The target is RelE, the toxin of a bacterial toxin-antitoxin pair, or addiction module.

Target sequence: MLASLSLICYNSSTVWQIEFYRDKNGREPLTAFLNGFPFKTRARVVKLIDLLAAYGVLLKEPYTRQIKGKIRELRIKDNLGQVRVLYFTFTGRRIVLLHGFLKKTDKTPGREIALAEKRMKDFIERYGGKS

The site centres on a helix that mixes nonpolar and positively charged side chains, with strand and loop residues alongside. The binder is a helical miniprotein of 78 residues.

Starting sequence: SLKEKILKRKEEVKSKILNNEMTSEELDEAMKEVMKEVKESDDKNKLALEDLVNRLKMKLMVLLFDKMEEEEEEEEQQ

Predicted complex (target, then binder):
């Protein structure tokens, strides 16, 4: 027998695991960035992160876009401007949040992309690719 | 168990949010206190408990934010 809709919702195993990148000193740069904002801004970012966890690769424009290679951008509208979170998807339905910044132009600056790429490589070196 | 204490505290905070008895500063303080207890414990599942606390904090932040927006909309319509 096919599972009921309630059983399907209960058994959802498609939720993505959200991880905040930690540097070698154990610090979380994205958390530090977000703590610089008022509560409402932080909550709006978290709401979009929850949406990303629920939909993963299915969450498309205008909420996300591909930036470069594996690096994608989560886009959050806020009264203080457009908050951006750079992330990538990793094995085991994992989403790793790498870098946050406040966007002042339509293009994502190259320095923000480069920082996210450095953090992605550091993460993969420390936690991935060895199996 | 520590996990049961975490879940009980989460339900207490959730109840306060739903009753309009929690500010954002109080939520931040409550969750810092729970995290401190986990980090100071000798529990063998310490890292998993830290992750649980972070996920619960995120859910409670969204709940509080939604309550604050409901109240602002109701006040503007009066």
């Amino acid at each position: 027998m096919l599972a009921s809709l309630s059983l399907i919702c209960y058994n959802s195993s498609t939720v993505w695991q959200i991880e905040f990148y930690r540097d070698k000193n154990g610090r979380e740069p994205l958390t530090a960035f977000l703590n610089g904002f008022p509560f409402k801004t932080r909550a709006r970012v978290v709401k979009l992160i929850d949406l990303l966890a629920a939909y993963g690769v299915l969450l498309k424009e205008p909420y996300t876009r591909q930036i470069k290679g594996k690096i994608r951008e989560l886009r959050i509208k806020d009264n203080l401007g457009q908050v951006r979170v750079l992330y990538f998807t990793f094995t085991g339905r994992r989403i790793v949040l790498l870098h946050g910044f406040l966007k002042k132009t339509d293009k994502t600056p190259g320095r923000e992309i480069a920082l996210a790429e450095k953090r992605m490589k550091d993460f993969i070196e420390r936690y991935g690719g060895k199996s | 168990s520590l996990k049961e204490k975490i879940l009980k505290r989460k339900e207490e905070v959730k109840s306060k949010i739903l009753n309009n008895e929690m500010t954002s500063e109080e939520l931040d303080e409550a969750m810092k206190e729970v995290m401190k207890e986990v980090k100071e414990s000798d529990d063998k599942n310490k890292l998993a408990l830290e992750d649980l606390v972070n996920r619960l904090k995120m859910k409670l932040m969204v709940l509080l934010f939604d309550k604050m927006e409901e109240e602002e909309e109701e006040e503007e319509q009066q």

At the start, the binder's third helix lies against target Phe39, Ala43 and Val46, while acidic binder residues pair with target Lys40, Arg42 and Lys47. Nothing here is measured: all structures and effects on binding are computed predictions.

Binder Val62 packs against target Val46 and Lys47, and binder Leu64 against target Phe39. Is a gain, a loss or no difference predicted from Val62 to Glu with Leu64 to Val? A large loss. The variant has no reliable bound pose. A charge beside nonpolar Val46 or a shorter reach toward Phe39 could be responsible; this trial cannot separate them.

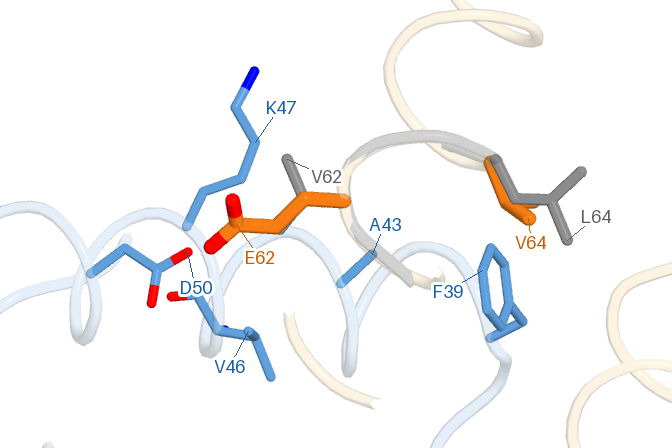
Val62 to Glu and Leu64 to Val are overlaid on the earlier pose, with old side chains gray, new ones orange, and target residues including Phe39, Val46 and Lys47 blue. Here and below, any dashes link polar atoms that lie close in one sampled model; the text follows the consensus of the predictions, so the two can differ.

Binder Ser24, in the second helix, touches target Phe39, while binder Phe65 nestles among target Phe39, Lys40, Ala43, Arg44 and Lys47. If the working design acquires Ser24 to Lys and Phe65 to Asn, which way does predicted binding move? Sharply downward. No dependable pose emerges. Losing the ring's broad packing is a plausible cause, though a lysine near this positive surface may also hurt.

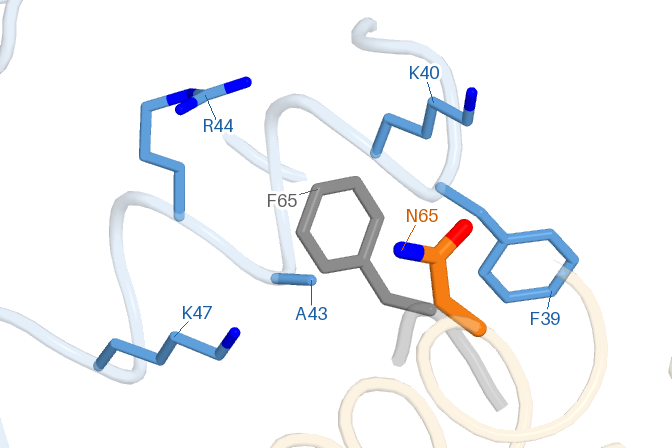
Phe65 to Asn is shown with target Phe39, Lys40, Ala43, Arg44 and Lys47.

Binder Asp66, in the third helix, forms a salt bridge with target Lys47. Is the Asp66 to Tyr variant expected to bind more strongly or more weakly than the working design? More weakly. Its placement is uncertain, probably because a neutral ring cannot replace the charge pair.

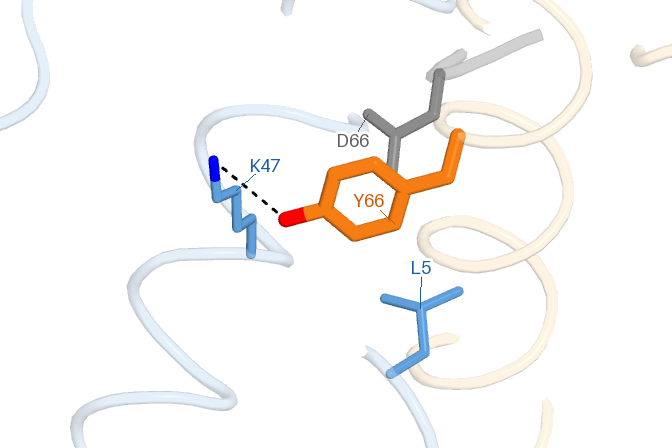
Asp66 to Tyr is shown with target Leu5 and Lys47.

Binder Lys10, in the first helix, has no steady target contact, whereas Phe65 lies against the target helix from Phe39 to Lys47. Do Lys10 to Tyr and Phe65 to Tyr bring a predicted gain, a loss or neither? A gain, and both are carried forward. Tyr65 keeps the ring's packing and adds a hydrogen bond to target Arg44, while Tyr10 makes no lasting contact. The added bond is a possible explanation, but neither change is tested alone.

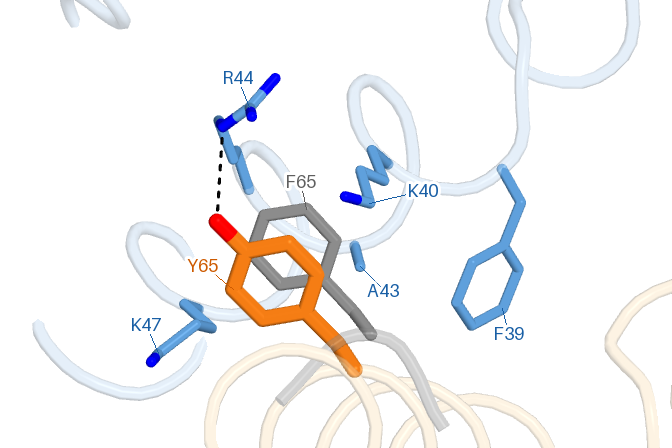
Phe65 to Tyr appears among target Phe39, Lys40, Ala43, Arg44 and Lys47.

Binder Leu47, early in the third helix, only grazes target Arg22. With Leu47 to Glu, where does modelled binding go? Upward, and the change is kept. Glu47 rests against target Tyr127 and hydrogen-bonds to it, suggesting that a polar group suits this edge.

The pose also shifts, which may contribute. Binder Lys39 gains a hydrogen bond to the backbone of target Gly26, and binder Glu50 settles against target Arg22, though close to the like-charged target Glu28. Binder Lys57 is no longer near the like charge of target Arg42, while binder Met58 and Val62 lose contact with target Ile49 and Val46, respectively.

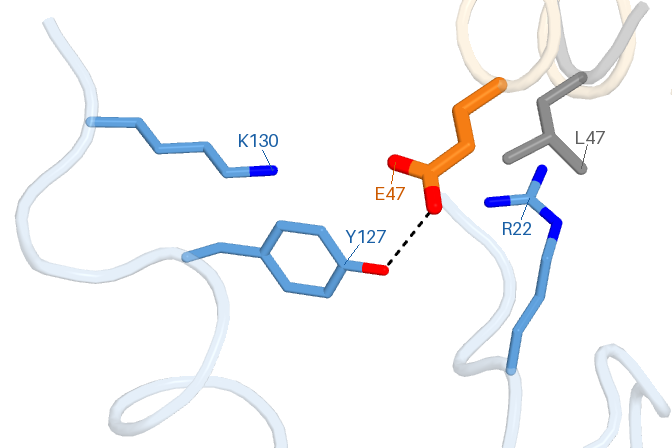
Leu47 to Glu is shown with target Arg22, Tyr127 and Lys130.

Binder Val62 now packs only against target Lys47. Is the Val62 to Ile variant predicted to be a stronger or weaker binder than the working design? Stronger, and it becomes the working design. Ile62 reaches target Val46, Lys47 and Asp50, so its extra carbon probably fills space that valine leaves open. Binder Glu50 also no longer sits close to target Glu28.

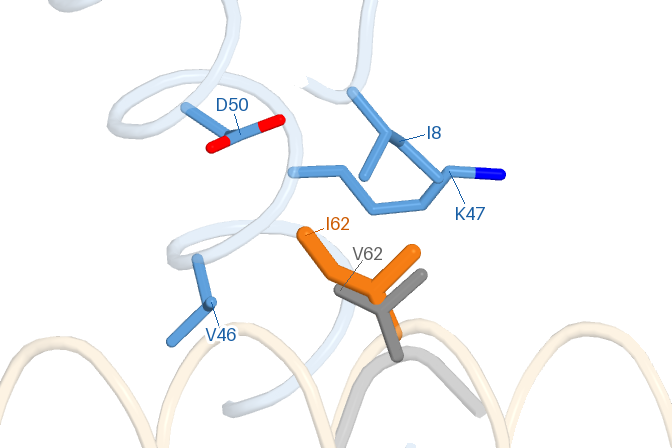
Val62 to Ile appears with target Val46, Lys47 and Asp50.

Binder Tyr65 lies against target Lys40, Ala43, Arg44 and Lys47, with a hydrogen bond to Arg44. Gain, loss or no difference in computed binding from Tyr65 to Trp? A large loss, with no trustworthy pose. Tryptophan lacks the hydroxyl, and its double ring may be too bulky for a space that accepts phenylalanine and tyrosine.

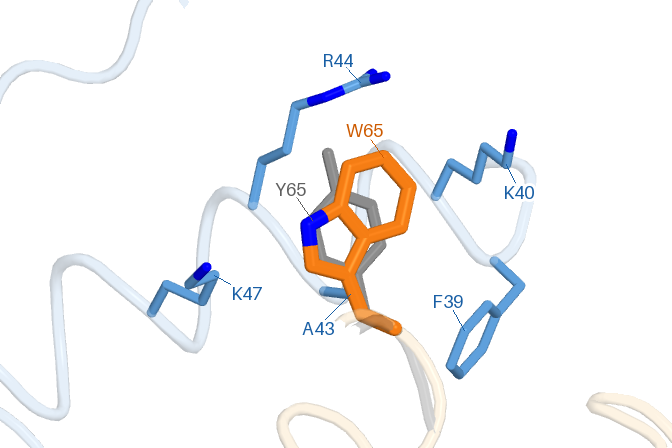
Tyr65 to Trp is overlaid on the earlier pose beside target Lys40, Ala43, Arg44 and Lys47.

Binder Glu47 touches and hydrogen-bonds to target Tyr127. If the working design takes Glu47 to Asp, which way is binding expected to move? Probably nowhere, so Glu47 stays. Asp47 instead makes a salt bridge and a backbone hydrogen bond with target Arg22, and binder Glu50 again nears target Glu28. The shorter acid seems to trade one useful partner for another.

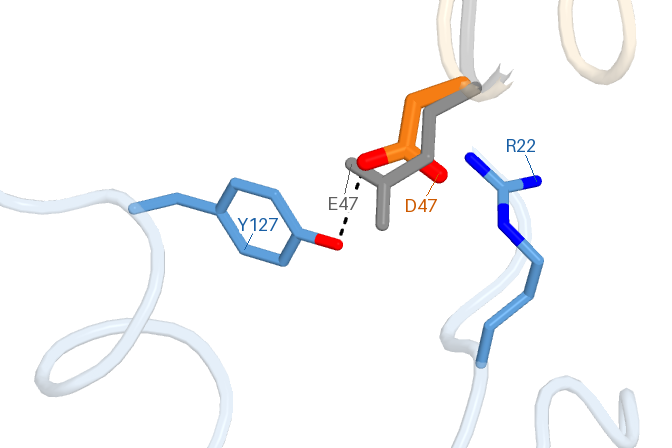
Glu47 to Asp is shown with target Arg22 and Tyr127.

Binder Glu50, in the third helix, has both packing and a salt bridge with target Arg22. Is the Glu50 to Ile variant modelled as stronger or weaker? Neither; it is about on par and is not adopted. Ile50 keeps the packing, and binder Glu47 picks up a salt bridge to Arg22 while losing its packing against target Tyr127. The neighbouring acid may compensate for the missing charge.

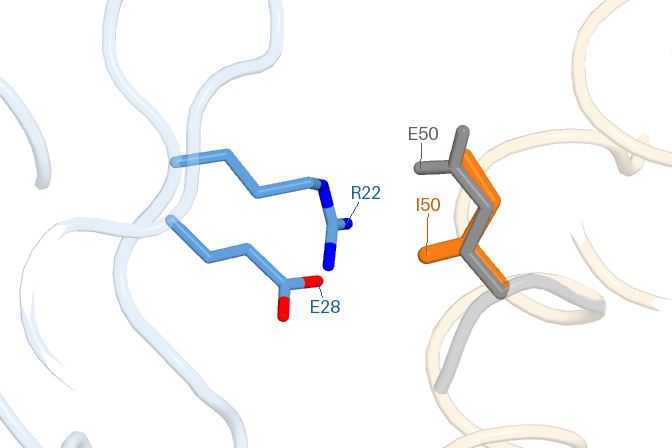
Glu50 to Ile appears with target Arg22 and Glu28.

Binder Arg55, in the third helix, brushes Gln17 and Ile18 on a target strand. Is the prediction for Arg55 to Tyr a gain, a loss or no difference? A large loss, and the binder cannot be placed reliably. Such light contacts do not explain the drop, but a rigid ring may not fit where flexible arginine does.

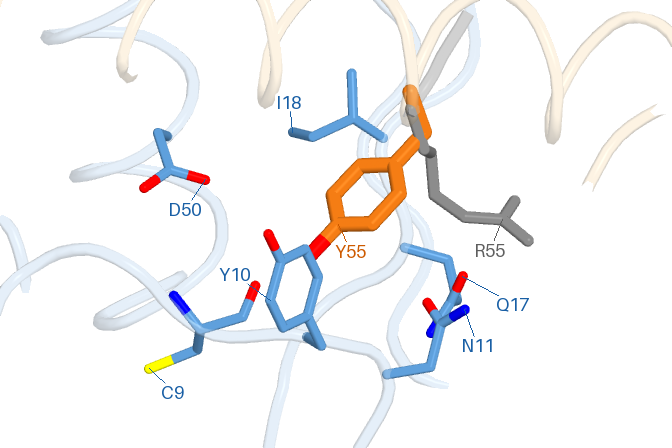
Arg55 to Tyr is overlaid on the earlier pose near target Asn11, Gln17 and Ile18.

Binder Lys39, in the second helix, hydrogen-bonds to the backbone of target Gly26, and binder Arg55 skims target Gln17 and Ile18. Where would Lys39 to Gln with Arg55 to Tyr send predicted binding? Far downward, with no settled pose. Tyr55 alone does comparable harm, so the effect of Gln39 remains unknown.

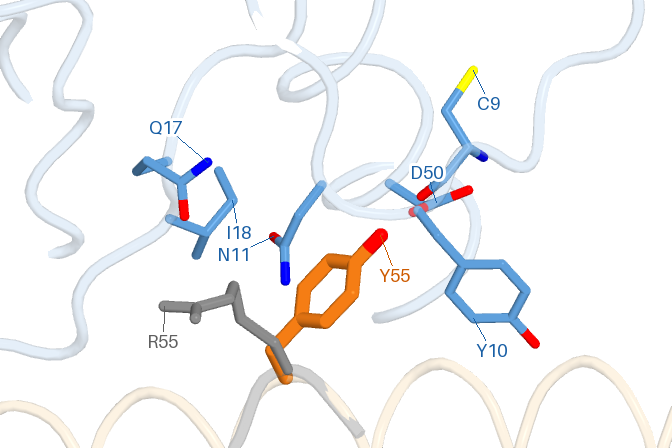
Arg55 to Tyr in this variant is laid onto the earlier pose near target Gln17, Ile18 and Asp50.

Binder Asn19, in the first helix, has no stable target contact, while Glu47 engages target Tyr127. Is a variant with Asn19 to Ala and Glu47 to Asp expected to bind more strongly or more weakly? About equally, and neither change is kept. Ala19 stays off the interface, Asp47 pairs with target Arg22, and binder Glu50 approaches target Glu28. The exchange of partners again appears to balance out.

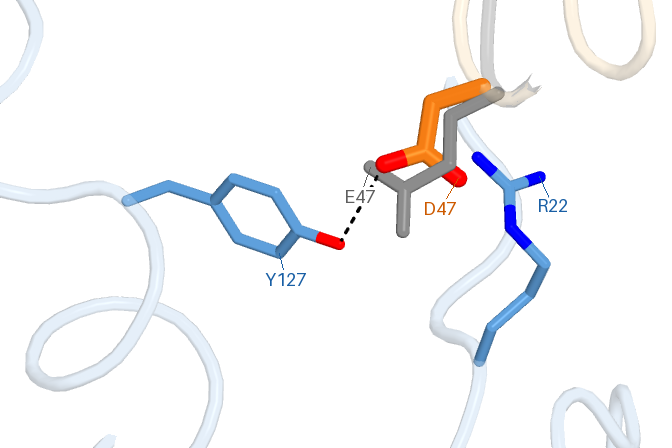
Glu47 to Asp in this variant appears with target Arg22 and Tyr127.

Binder Asp51, in the third helix, forms a salt bridge with target Arg22 but sits near the negative target Glu19. Predicted gain, loss or no difference from Asp51 to Asn? Essentially no difference, so Asp51 remains. Asn51 hydrogen-bonds to Arg22. Removing the charge probably gives up an attraction and relieves a repulsion at once.

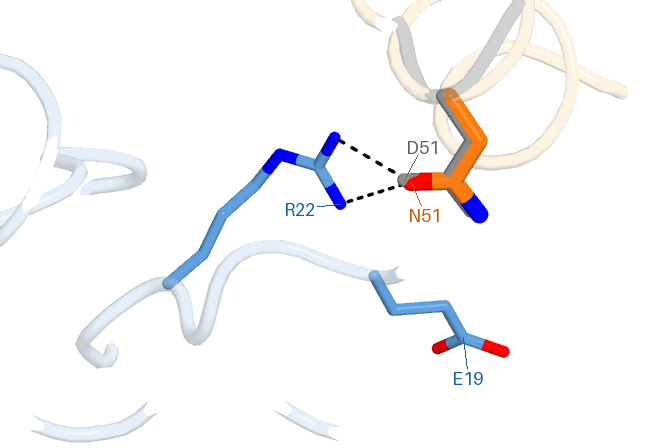
Asp51 to Asn is shown with target Glu19 and Arg22.

Binder Asp51 pairs with target Arg22, and binder Arg55, one turn along, lightly meets target Gln17 and Ile18. If the working design acquires Asp51 to Asn and Arg55 to Tyr, how does computed binding move? Steeply downward, leaving the pose unresolved. The single changes point to Tyr55 as the likely cause.

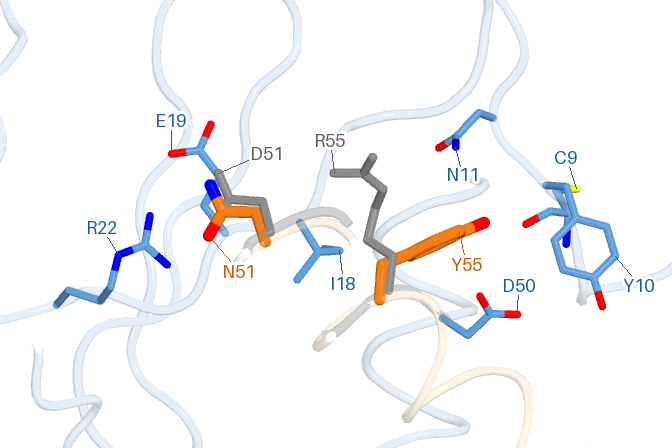
Asp51 to Asn and Arg55 to Tyr are overlaid on the earlier pose near target Ile18, Glu19 and Arg22.

Binder Arg55 has only glancing contact with target Gln17 and Ile18. Is the Arg55 to Ser variant predicted to be stronger or weaker? Neither, and Arg55 is retained. Ser55 makes no steady contact, which suggests that arginine is dispensable and that tyrosine's problem is its bulky ring.

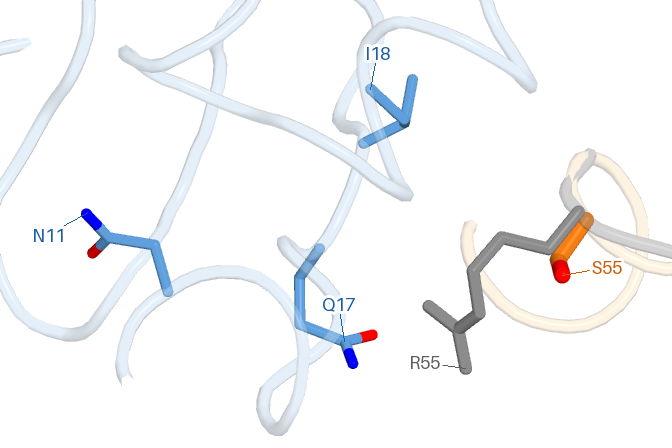
Arg55 to Ser appears with target Asn11, Gln17 and Ile18.

Binder Asp28, in the second helix, forms a salt bridge with target Arg42. Gain, loss or no difference in modelled binding from Asp28 to Ser? A large loss, without a reliable pose. Short, neutral serine cannot maintain a charge pair that probably anchors this helix.

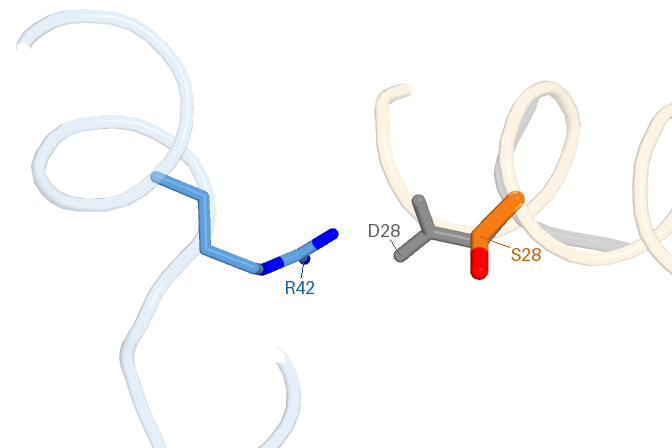
Asp28 to Ser is overlaid on the earlier pose beside target Arg42.

Binder Arg55 grazes target Gln17 and Ile18, while binder Glu76, near the chain's end, has no regular partner on the target. With Arg55 to Tyr and Glu76 to Ala, which direction does predicted binding take? Far downward. The pose shifts, Tyr55 only just reaches target Leu7, and Ala76 makes no steady contact. This is consistent with the ring pushing the binder out of position.

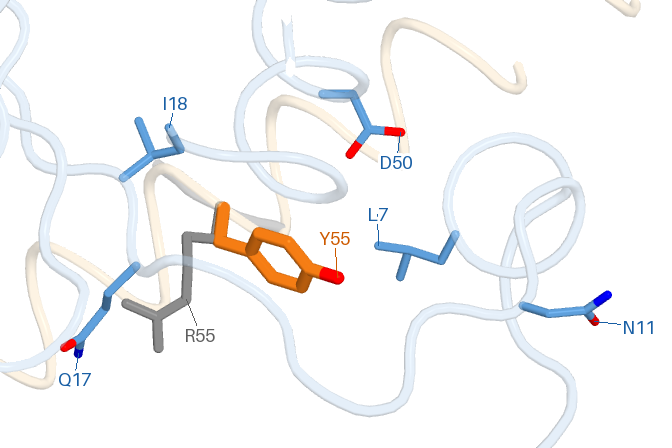
Arg55 to Tyr is shown with target Leu7, Gln17 and Ile18.

Binder Leu27, in the second helix, has marginal contact with target Phe39. Is the Leu27 to Ser variant expected to be a stronger or weaker binder? Much weaker, with no dependable placement. That slight contact does not explain the result; leucine may help hold the binder's own helices together.

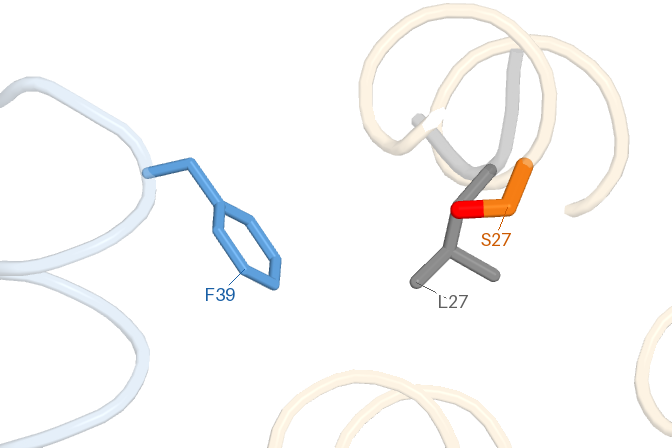
Leu27 to Ser is overlaid on the earlier pose beside target Phe39.

The best design overall carries Lys10 to Tyr, Leu47 to Glu, Val62 to Ile and Phe65 to Tyr. It is predicted to bind far better than the start, with a confidently modelled interface.

Final sequence: SLKEKILKRYEEVKSKILNNEMTSEELDEAMKEVMKEVKESDDKNKEALEDLVNRLKMKLMILLYDKMEEEEEEEEQQ

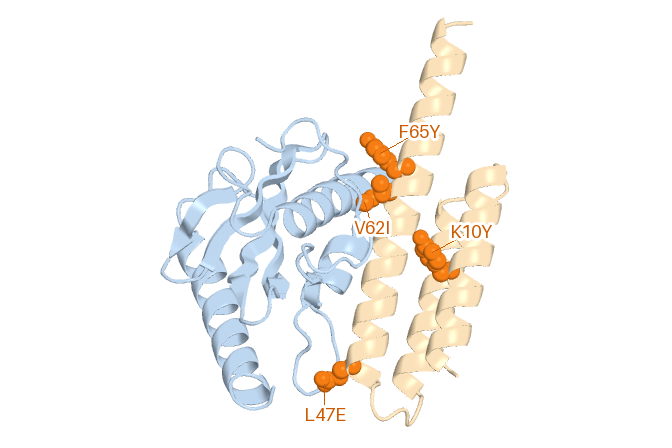
The final complex shows the target in pale blue and the binder in pale orange, with side chains that differ from the start as orange spheres.

Against RelE, the predictions favor a largely nonpolar face on the binder's third helix. Binder Met58 meets target Ile18, Phe20, Val46 and Ile49, while binder Met61, Leu64 and Met68 gather around target Phe39, joined by binder Ser24. Isoleucine is preferred to valine at position 62. Position 65 suits a single aromatic ring, with tyrosine also offering a hydrogen bond to target Arg44.

Around this core, the predictions favor acids facing the target's positive charges: binder Asp28 with Arg42 and binder Asp66 with Lys47. Binder Glu72 likewise pairs with target Lys40, and binder Asn54 contacts target Phe20 and Glu28, though neither is varied. Near target Arg22 and Tyr127 there is more freedom, since either acid serves at binder position 47, and position 50 or 51 can individually lose its charge.

The changes to avoid, by these predictions, are tyrosine at binder position 55, tryptophan at 65, serine at 27 and loss of the acid at 28 or 66. Glutamate at 62 and asparagine at 65 are also suspect, although each is tried only alongside another change.